# Substitutions in a minibinder against a PH domain-containing protein

The target is a PH domain-containing protein from Paracoccaceae.

Target sequence: MAMTTFTPDRRAYIRSHAWMAALAMAAGMAILWAMGNPHVWTGAIGGLAAIILRGWYLMSEDLAVTWTLSDTGLTGPAERNIPLTQIKRVRTMGSYVQVVTKSGDKHLIKYQAEPAATSRIIESARR

Starting binder: EELIDIIIKSQLYTFEDNLVELMFGDDDDDDDDEERLEKVYKFITSLINQYKVFFYILFKFFNQ

Computed backbone of the complex, before any changes:
Amino acid sequence: MAMTTFTPDRRAYIRSHAWMAALAMAAGMAILWAMGNPHVWTGAIGGLAAIILRGWYLMSEDLAVTWTLSDTGLTGPAERNIPLTQIKRVRTMGSYVQVVTKSGDKHLIKYQAEPAATSRIIESARR
Amino acid sequence: EELIDIIIKSQLYTFEDNLVELMFGDDDDDDDDEERLEKVYKFITSLINQYKVFFYILFKFFNQ
Repeated sequence: MAMTTFTPDRRAYIRSHAWMAALAMAAGMAILWAMGNPHVWTGAIGGLAAIILRGWYLMSEDLAVTWTLSDTGLTGPAERNIPLTQIKRVRTMGSYVQVVTKSGDKHLIKYQAEPAATSRIIESARR
Repeated sequence: EELIDIIIKSQLYTFEDNLVELMFGDDDDDDDDEERLEKVYKFITSLINQYKVFFYILFKFFNQ
């Protein structure tokens, strides 16, 4: 039985959190600026710190999450099992690979070093 | 204590989920302006919650 396991990549984890930090920094500054706060720059510091702390807080859990592709389906955390016949579409953006089912459920394989490669492997297993 | 940890992680993951929903959009569905505006609103709300979680975790560290 051939099985392929998709594990999160540390560099991709850091890269994704850098993106989240940029968004949080921009949003924090925009909110403070809209409120008329003269210390707009503190929003950027707060946003960066919040995302760094988030990254630290979740790191051991997120980096331990794995997805396994078998001949019958894609198995993930929390006992999620997606039959290959139920996969409607596989999409990628950033370090994320989104698996959309025919029922409309969306499953996210996070922090992939090569999301396109992960997507191709899943697509080829579908036929 | 463990309930609080679960709540914190839930809030942190909600931010990521809303970001992803905004980035990917609805697959095979029509994109309309009202749905996209709702996704933006949910994203902004969850982003604000990230600041709240940050301050809570920081407060917890200093009150150990």

All structures and binding outcomes here are predictions, with no experiment behind them.

## Round 1: D5Q, L12E and Y51L

Binder D5 hydrogen-bonds to target Y57, L12 rests against target R54, Y57 and L58, and Y51 hydrogen-bonds to the target backbone at A24 and G43. Together, D5Q, L12E and Y51L seem to diminish predicted affinity, so the starting design stays.

The variant cannot be placed reliably on the target. A charge among the nonpolar contacts of position 12 is a plausible cause, although the three effects cannot be separated.

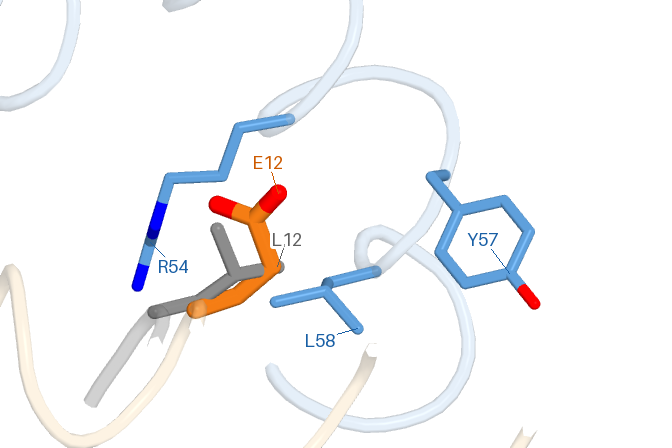
L12E beside target R54, Y57 and L58, with the old side chain gray, the new one orange and target residues blue. Each close-up shows one of several predicted models, with close polar atoms joined by dashes; the text counts only contacts that most of the models share.

## Round 2: Y13H and D28A

Binder Y13 lies against target L58 and hydrogen-bonds to E61 and D62, while binder D28 grazes target K88. The takeaway for Y13H with D28A is that predicted binding holds steady. Neither is kept.

Histidine retains the L58 contact and the bond to D62, which may be enough to stand in for tyrosine. A28 makes no lasting contact.

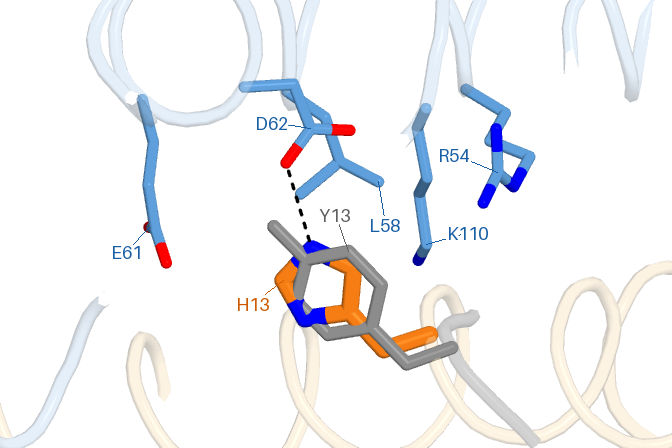
Y13H near target L58, E61 and D62.

## Round 3: L19A, D26Q and Y51Q

The binder is altered by L19A, D26Q and Y51Q, replacing a contact with target L23, a salt bridge to target K106 and the tyrosine's bonds to the target backbone. Its modelled grip stays as it was, and the substitutions are dropped.

A19 and Q51 only brush the target, and Q26 has no stable partner. A new contact between binder M23 and target W19 may compensate, or the lost interactions may contribute little.

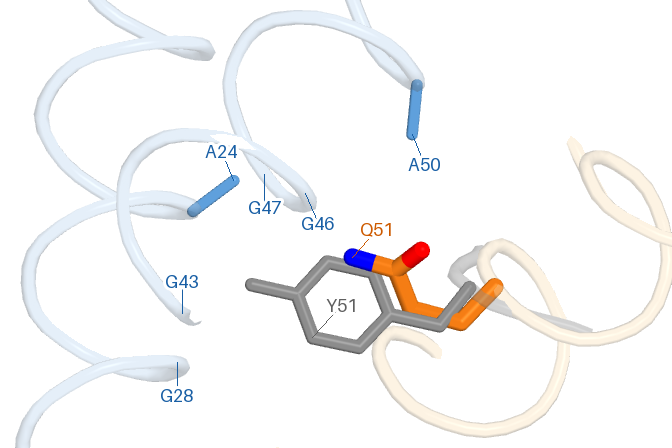
Y51Q near target A24, G43, G46, G47 and A50.

## Round 4: L12F and Q50F

Binder L12 sits against target R54, Y57 and L58, whereas Q50 scarcely reaches target A50 and R54. If L12F and Q50F go ahead, the best design so far is predicted to be outperformed. Both are carried forward.

F12 keeps the leucine's partners, and F50 settles onto target A50, I51 and R54. The rings probably cover more nonpolar surface, including the hydrocarbon stem of the arginine, though neither can be credited alone. Elsewhere, binder D27 trades a salt bridge with target R91 for one with K88, and binder Y51 loses its bond to target G43.

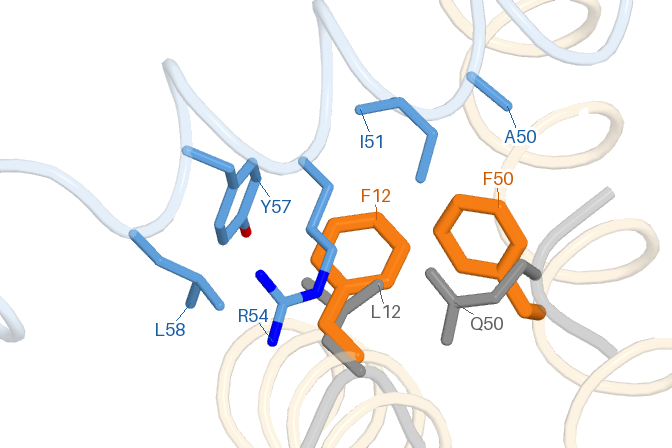
L12F and Q50F with target A50, I51, R54, Y57 and L58.

## Round 5: Y51F and K52I

Binder Y51 now bonds to the backbone of target A24 and touches G47; binder K52 has no regular partner. Relative to the best design so far, Y51F with K52I makes the computed interaction neither stronger nor weaker, and the pair is set aside.

F51 lies against target G47 and A50, while I52 stays off the interface. Nonpolar packing may make up for the missing hydroxyl.

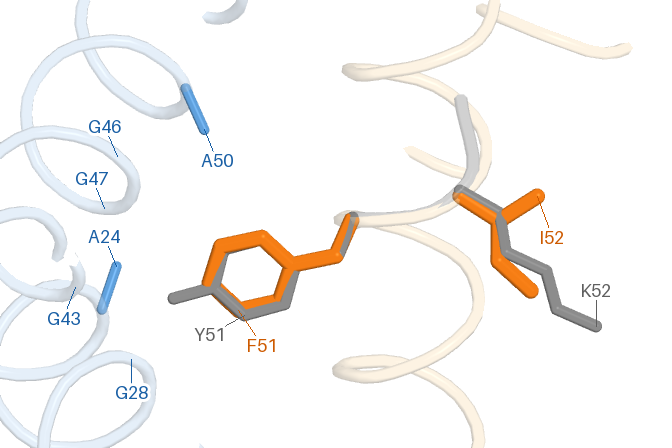
Y51F and K52I, with target A24, G47 and A50.

## Round 6: M23A and D27G

Binder M23 touches target M93, and D27 forms salt bridges with target K88 and R89. M23A and D27G seem to leave predicted affinity intact and are not retained.

A23 still reaches M93, while G27 only skims target R91. The binder's neighbouring D28 now pairs with target R89, R91 and K106, suggesting that one acidic residue can cover for another at this basic patch.

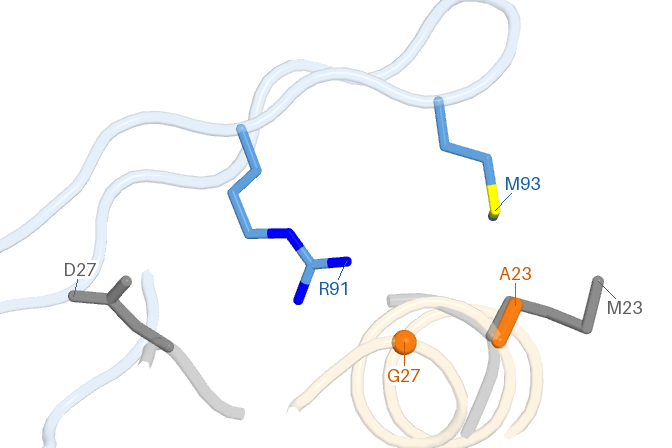
D27G and M23A near target R91 and M93, with the old binder laid onto the new pose.

## Round 7: F24Y, G25Q and F54I

Binder F24 nestles among target R91, T92, M93, Y96 and Q98. Binder G25 grazes target R91 and K106, and F54 covers target A49, A50 and L53. For F24Y, G25Q and F54I, the takeaway is that predicted binding deteriorates, so all are discarded.

Y24 hydrogen-bonds to the M93 backbone but packs against only M93 and Q98. Q25 brushes R91, and I54 loses A49. Poorer packing at either aromatic position could account for the decline.

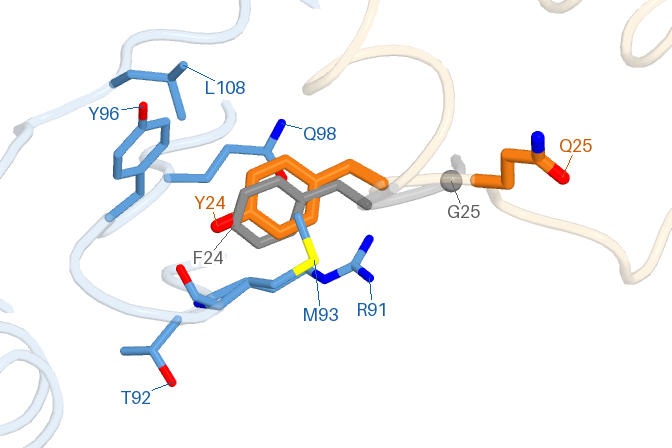
F24Y and G25Q near target R91, T92, M93, Y96 and Q98.

## Round 8: L3Y, D30E and Y51F

The binder is altered by L3Y and D30E, both away from the interface, and by Y51F, which removes the hydroxyl bonded to target A24. Its predicted grip is thereby tightened, and all three are kept.

F51 meets target A24, I31 and G47, and binder L47 gains a contact with target A27; Y3 and E30 remain unengaged. Phenylalanine appears to suit this nonpolar surface, but it brings no gain alongside K52I in round 5, so the improvement belongs to the combination.

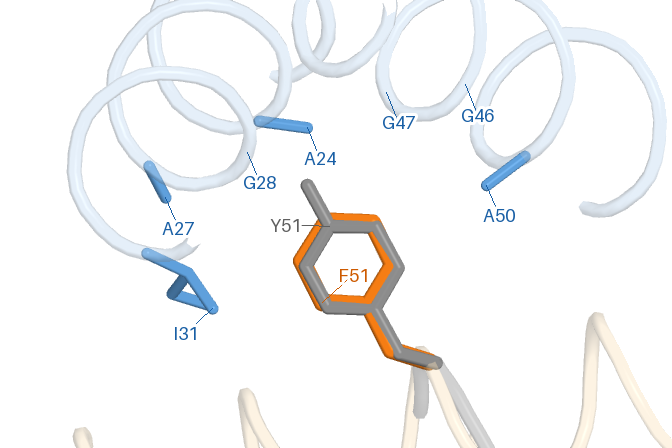
Y51F among target A24, A27, I31 and G47.

## Round 9: D5L and F24S

Binder D5 hydrogen-bonds to target Y57, and F24 lies on the target strands around M93. If D5L and F24S go ahead, the best design so far is expected to be the better binder by a wide margin. Both are rejected.

No dependable bound arrangement emerges. Small, polar serine probably cannot replace the ring's broad packing, although losing the bond to Y57 may also matter.

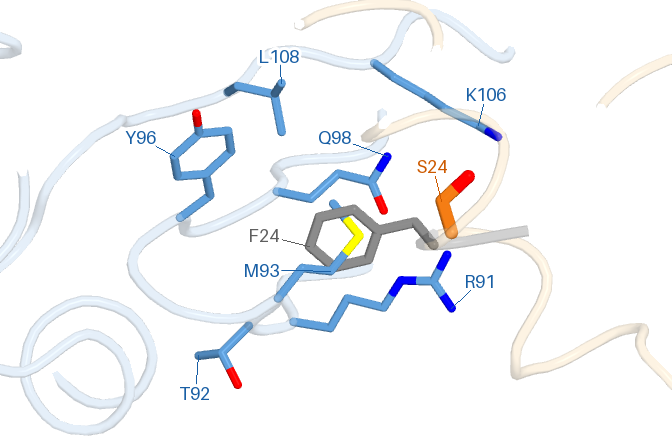
F24S near target R91, T92, M93, Y96 and Q98.

## Round 10: I4E and G25A

Binder I4 has no consistent target contact, and G25 just reaches target R91 and K106. Relative to the best design so far, I4E with G25A makes the modelled interaction stronger. Both are adopted.

Neither new residue engages the target. Binder D28 gains a salt bridge to target K106, but D27 loses its bridge to target K88, and F24 loses its backbone bond to target R91 and its contact with Y96. These shifts do not clearly explain the gain; alanine may stabilize the first helix better than flexible glycine.

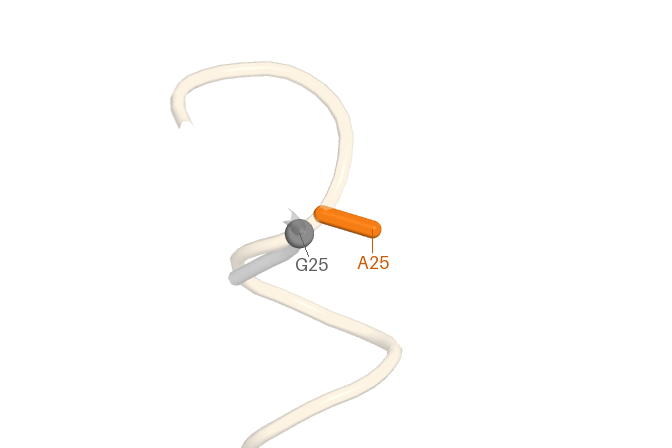
G25A, with no target residue close enough to draw.

## Round 11: F15P, R36F and I57V

Binder F15 touches target M20, I57 touches target L53, and R36 has no regular partner. F15P, R36F and I57V seem to lower predicted affinity and are not kept.

P15 loses M20, whereas V57 retains L53 and F36 stays unengaged. Proline is the likeliest cause, since it both removes the aromatic ring and interrupts a helix's backbone hydrogen bonding.

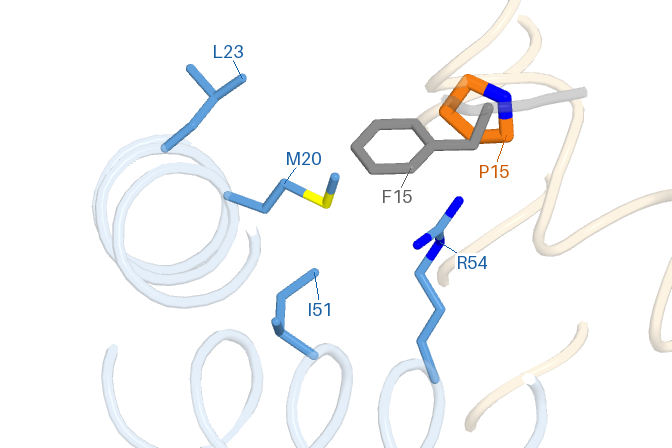
F15P near target M20, L23, I51 and R54.

## Round 12: D26A and D33E

At this stage, neither D26 nor D33 of the binder holds a target contact. The takeaway for D26A with D33E is that computed binding holds steady, and the design stays unchanged.

The replacements also lack partners, which probably explains the tolerance.

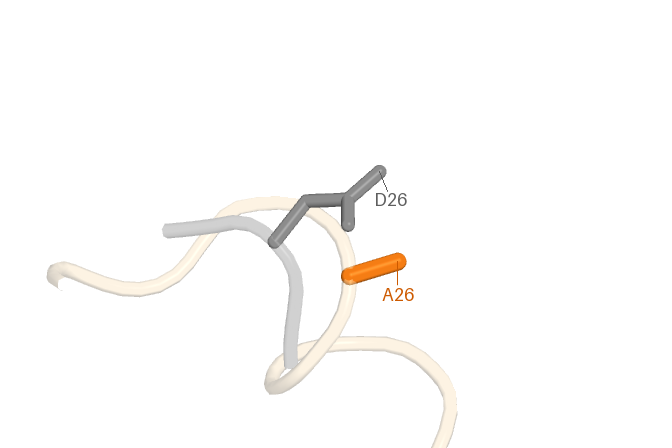
D26A, with no target residue within drawing range.

## Round 13: E1D, Q11A and V53T

The binder is altered by E1D, Q11A and V53T, all at positions without persistent target contacts. Its modelled grip tightens, and the three are carried forward.

The new residues make no lasting contacts either, so the interface offers no explanation.

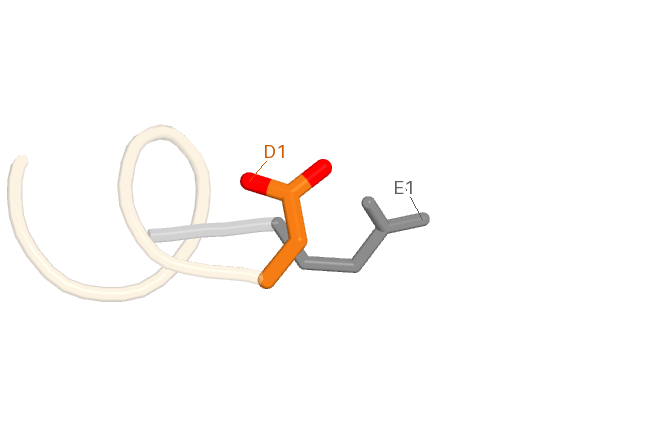
E1D, with no target residue near enough to show.

## Round 14: D32S and V40F

Binder D32, in the loop, and V40, in the second helix, do not engage the target. If D32S and V40F go ahead, the best design so far is predicted to be matched. Neither is adopted.

S32 and F40 also find no partner, suggesting that a larger ring offers little without a target surface to meet.

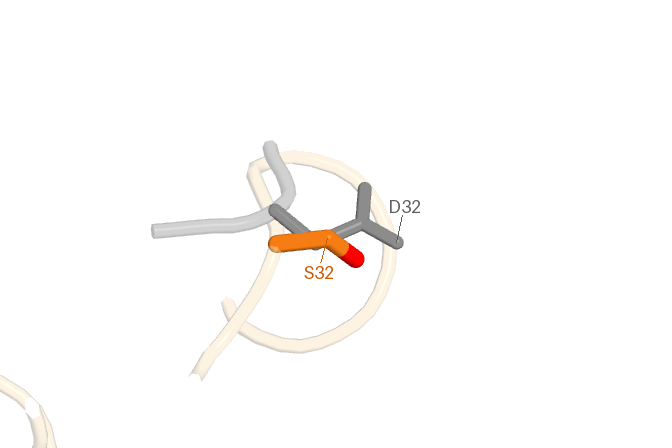
D32S, shown without target residues because none is close.

## Round 15: I6S and K52I

Binder I6 and K52 lie outside the interface. Relative to the best design so far, I6S with K52I leaves the predicted interaction about as strong, and both are dropped.

S6 and I52 remain outside it too, which may be why their changes in polarity matter little.

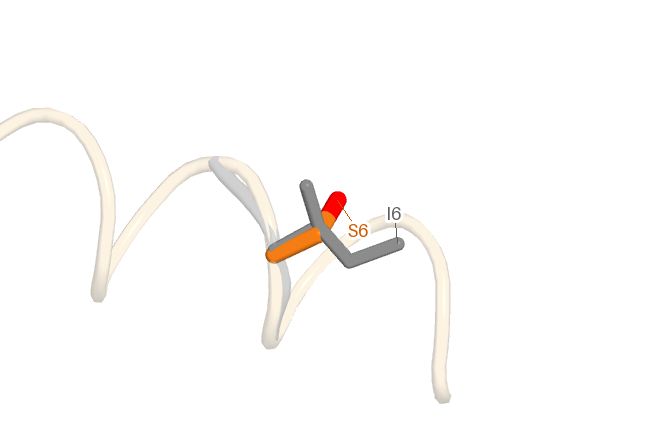
I6S, with no target residue in range.

## Round 16: F24H and F54I

Binder F24 now rests on target R91, T92, M93 and Q98, and F54 on target A49, A50 and L53. F24H with F54I seems to diminish predicted affinity sharply, and the pair is rejected.

H24 gains a hydrogen bond to Q98 but loses T92, and I54 again loses A49. Binder D17 also gives up a salt bridge to target K110. As in round 7, a new polar bond apparently fails to repay lost packing, but both rounds include F54I, so the cost cannot be assigned to position 24 alone.

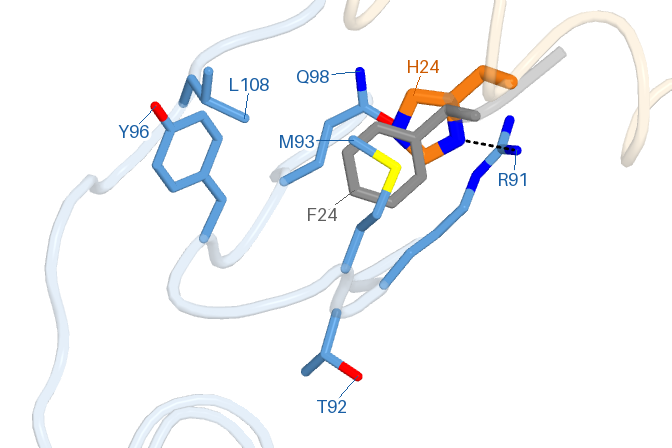
F24H beside target R91, T92, M93 and Q98.

## Round 17: I6S, I57V and F62A

Binder I57 touches target L53, while I6 and F62 have no stable partners. For I6S, I57V and F62A, the takeaway is that expected binding holds steady. None is retained.

Valine still reaches L53, and S6 and A62 stay unengaged. This tolerance of I57V strengthens the suspicion that proline causes the decline in round 11.

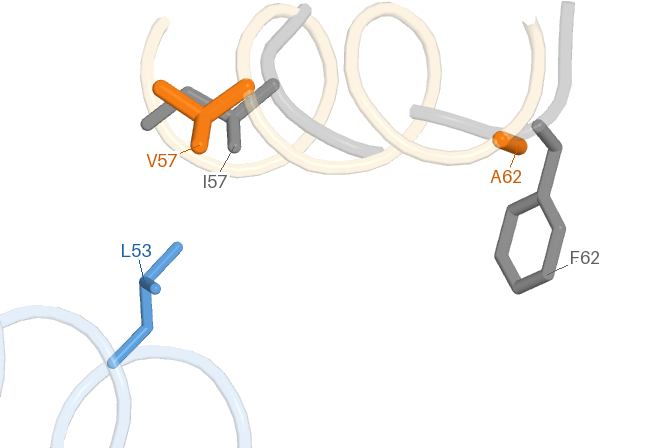
I57V and F62A, with target L53.

## Round 18: V20M and M23Y

Binder V20 contacts target Y96 and L108, and M23 contacts target M93. When the binder is altered by V20M and M23Y, its predicted grip loosens, so both are discarded.

The replacements keep those partners, and Y23 adds target W19. The contacts do not explain the loss, though the larger side chains may fit less comfortably.

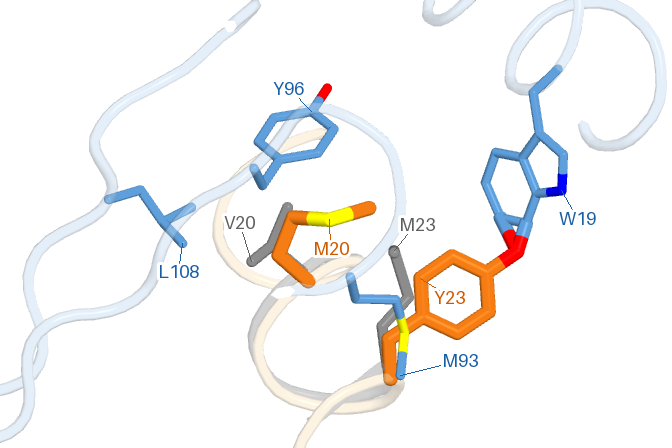
V20M and M23Y near target W19, M93, Y96 and L108.

## The resulting design

The best design overall comes from round 13 and is predicted to bind far better than the start. It carries E1D, L3Y, I4E, Q11A, L12F, G25A, D30E, Q50F, Y51F and V53T.

Final binder: DEYEDIIIKSAFYTFEDNLVELMFADDDDEDDDEERLEKVYKFITSLINFFKTFFYILFKFFNQ

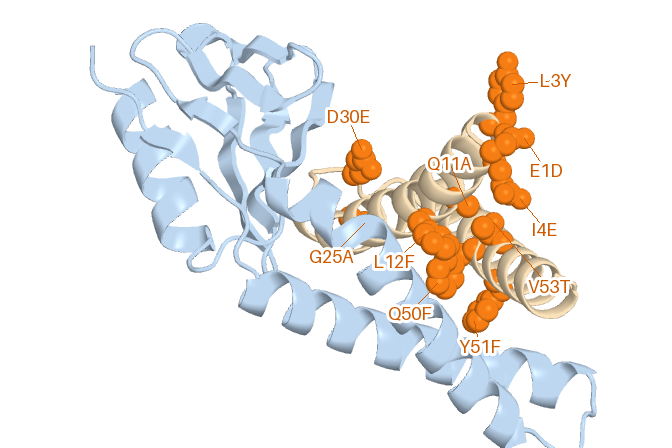
The final complex, with the target pale blue, the binder pale orange and side chains that differ from the start as orange spheres.

## What this target wants from a binder

The predictions favor nonpolar rings against the target's helices: binder F12 on target R54, Y57 and L58, F50 on target A50, I51 and R54, and F54 on target A49, A50 and L53. Phenylalanine also suits binder position 51, although tyrosine and glutamine are tolerated, and position 57 accepts isoleucine or valine. On the target's strands, the predictions favor keeping binder F24: every variant replacing it fares worse, though each also carries other substitutions.

Polar residues complete the modelled interface. Binder E16, never varied, pairs with target R54 and K110; binder Y13 bonds to target E61 and D62, with histidine a workable alternative; and acidic side chains at binder positions 27 and 28 complement target R89, R91 and K106.

With the caution that these substitutions come in groups, the predictions argue against a negative charge at binder position 12, proline at 15, more polar side chains at 24, isoleucine at 54, and enlarging 20 and 23 together.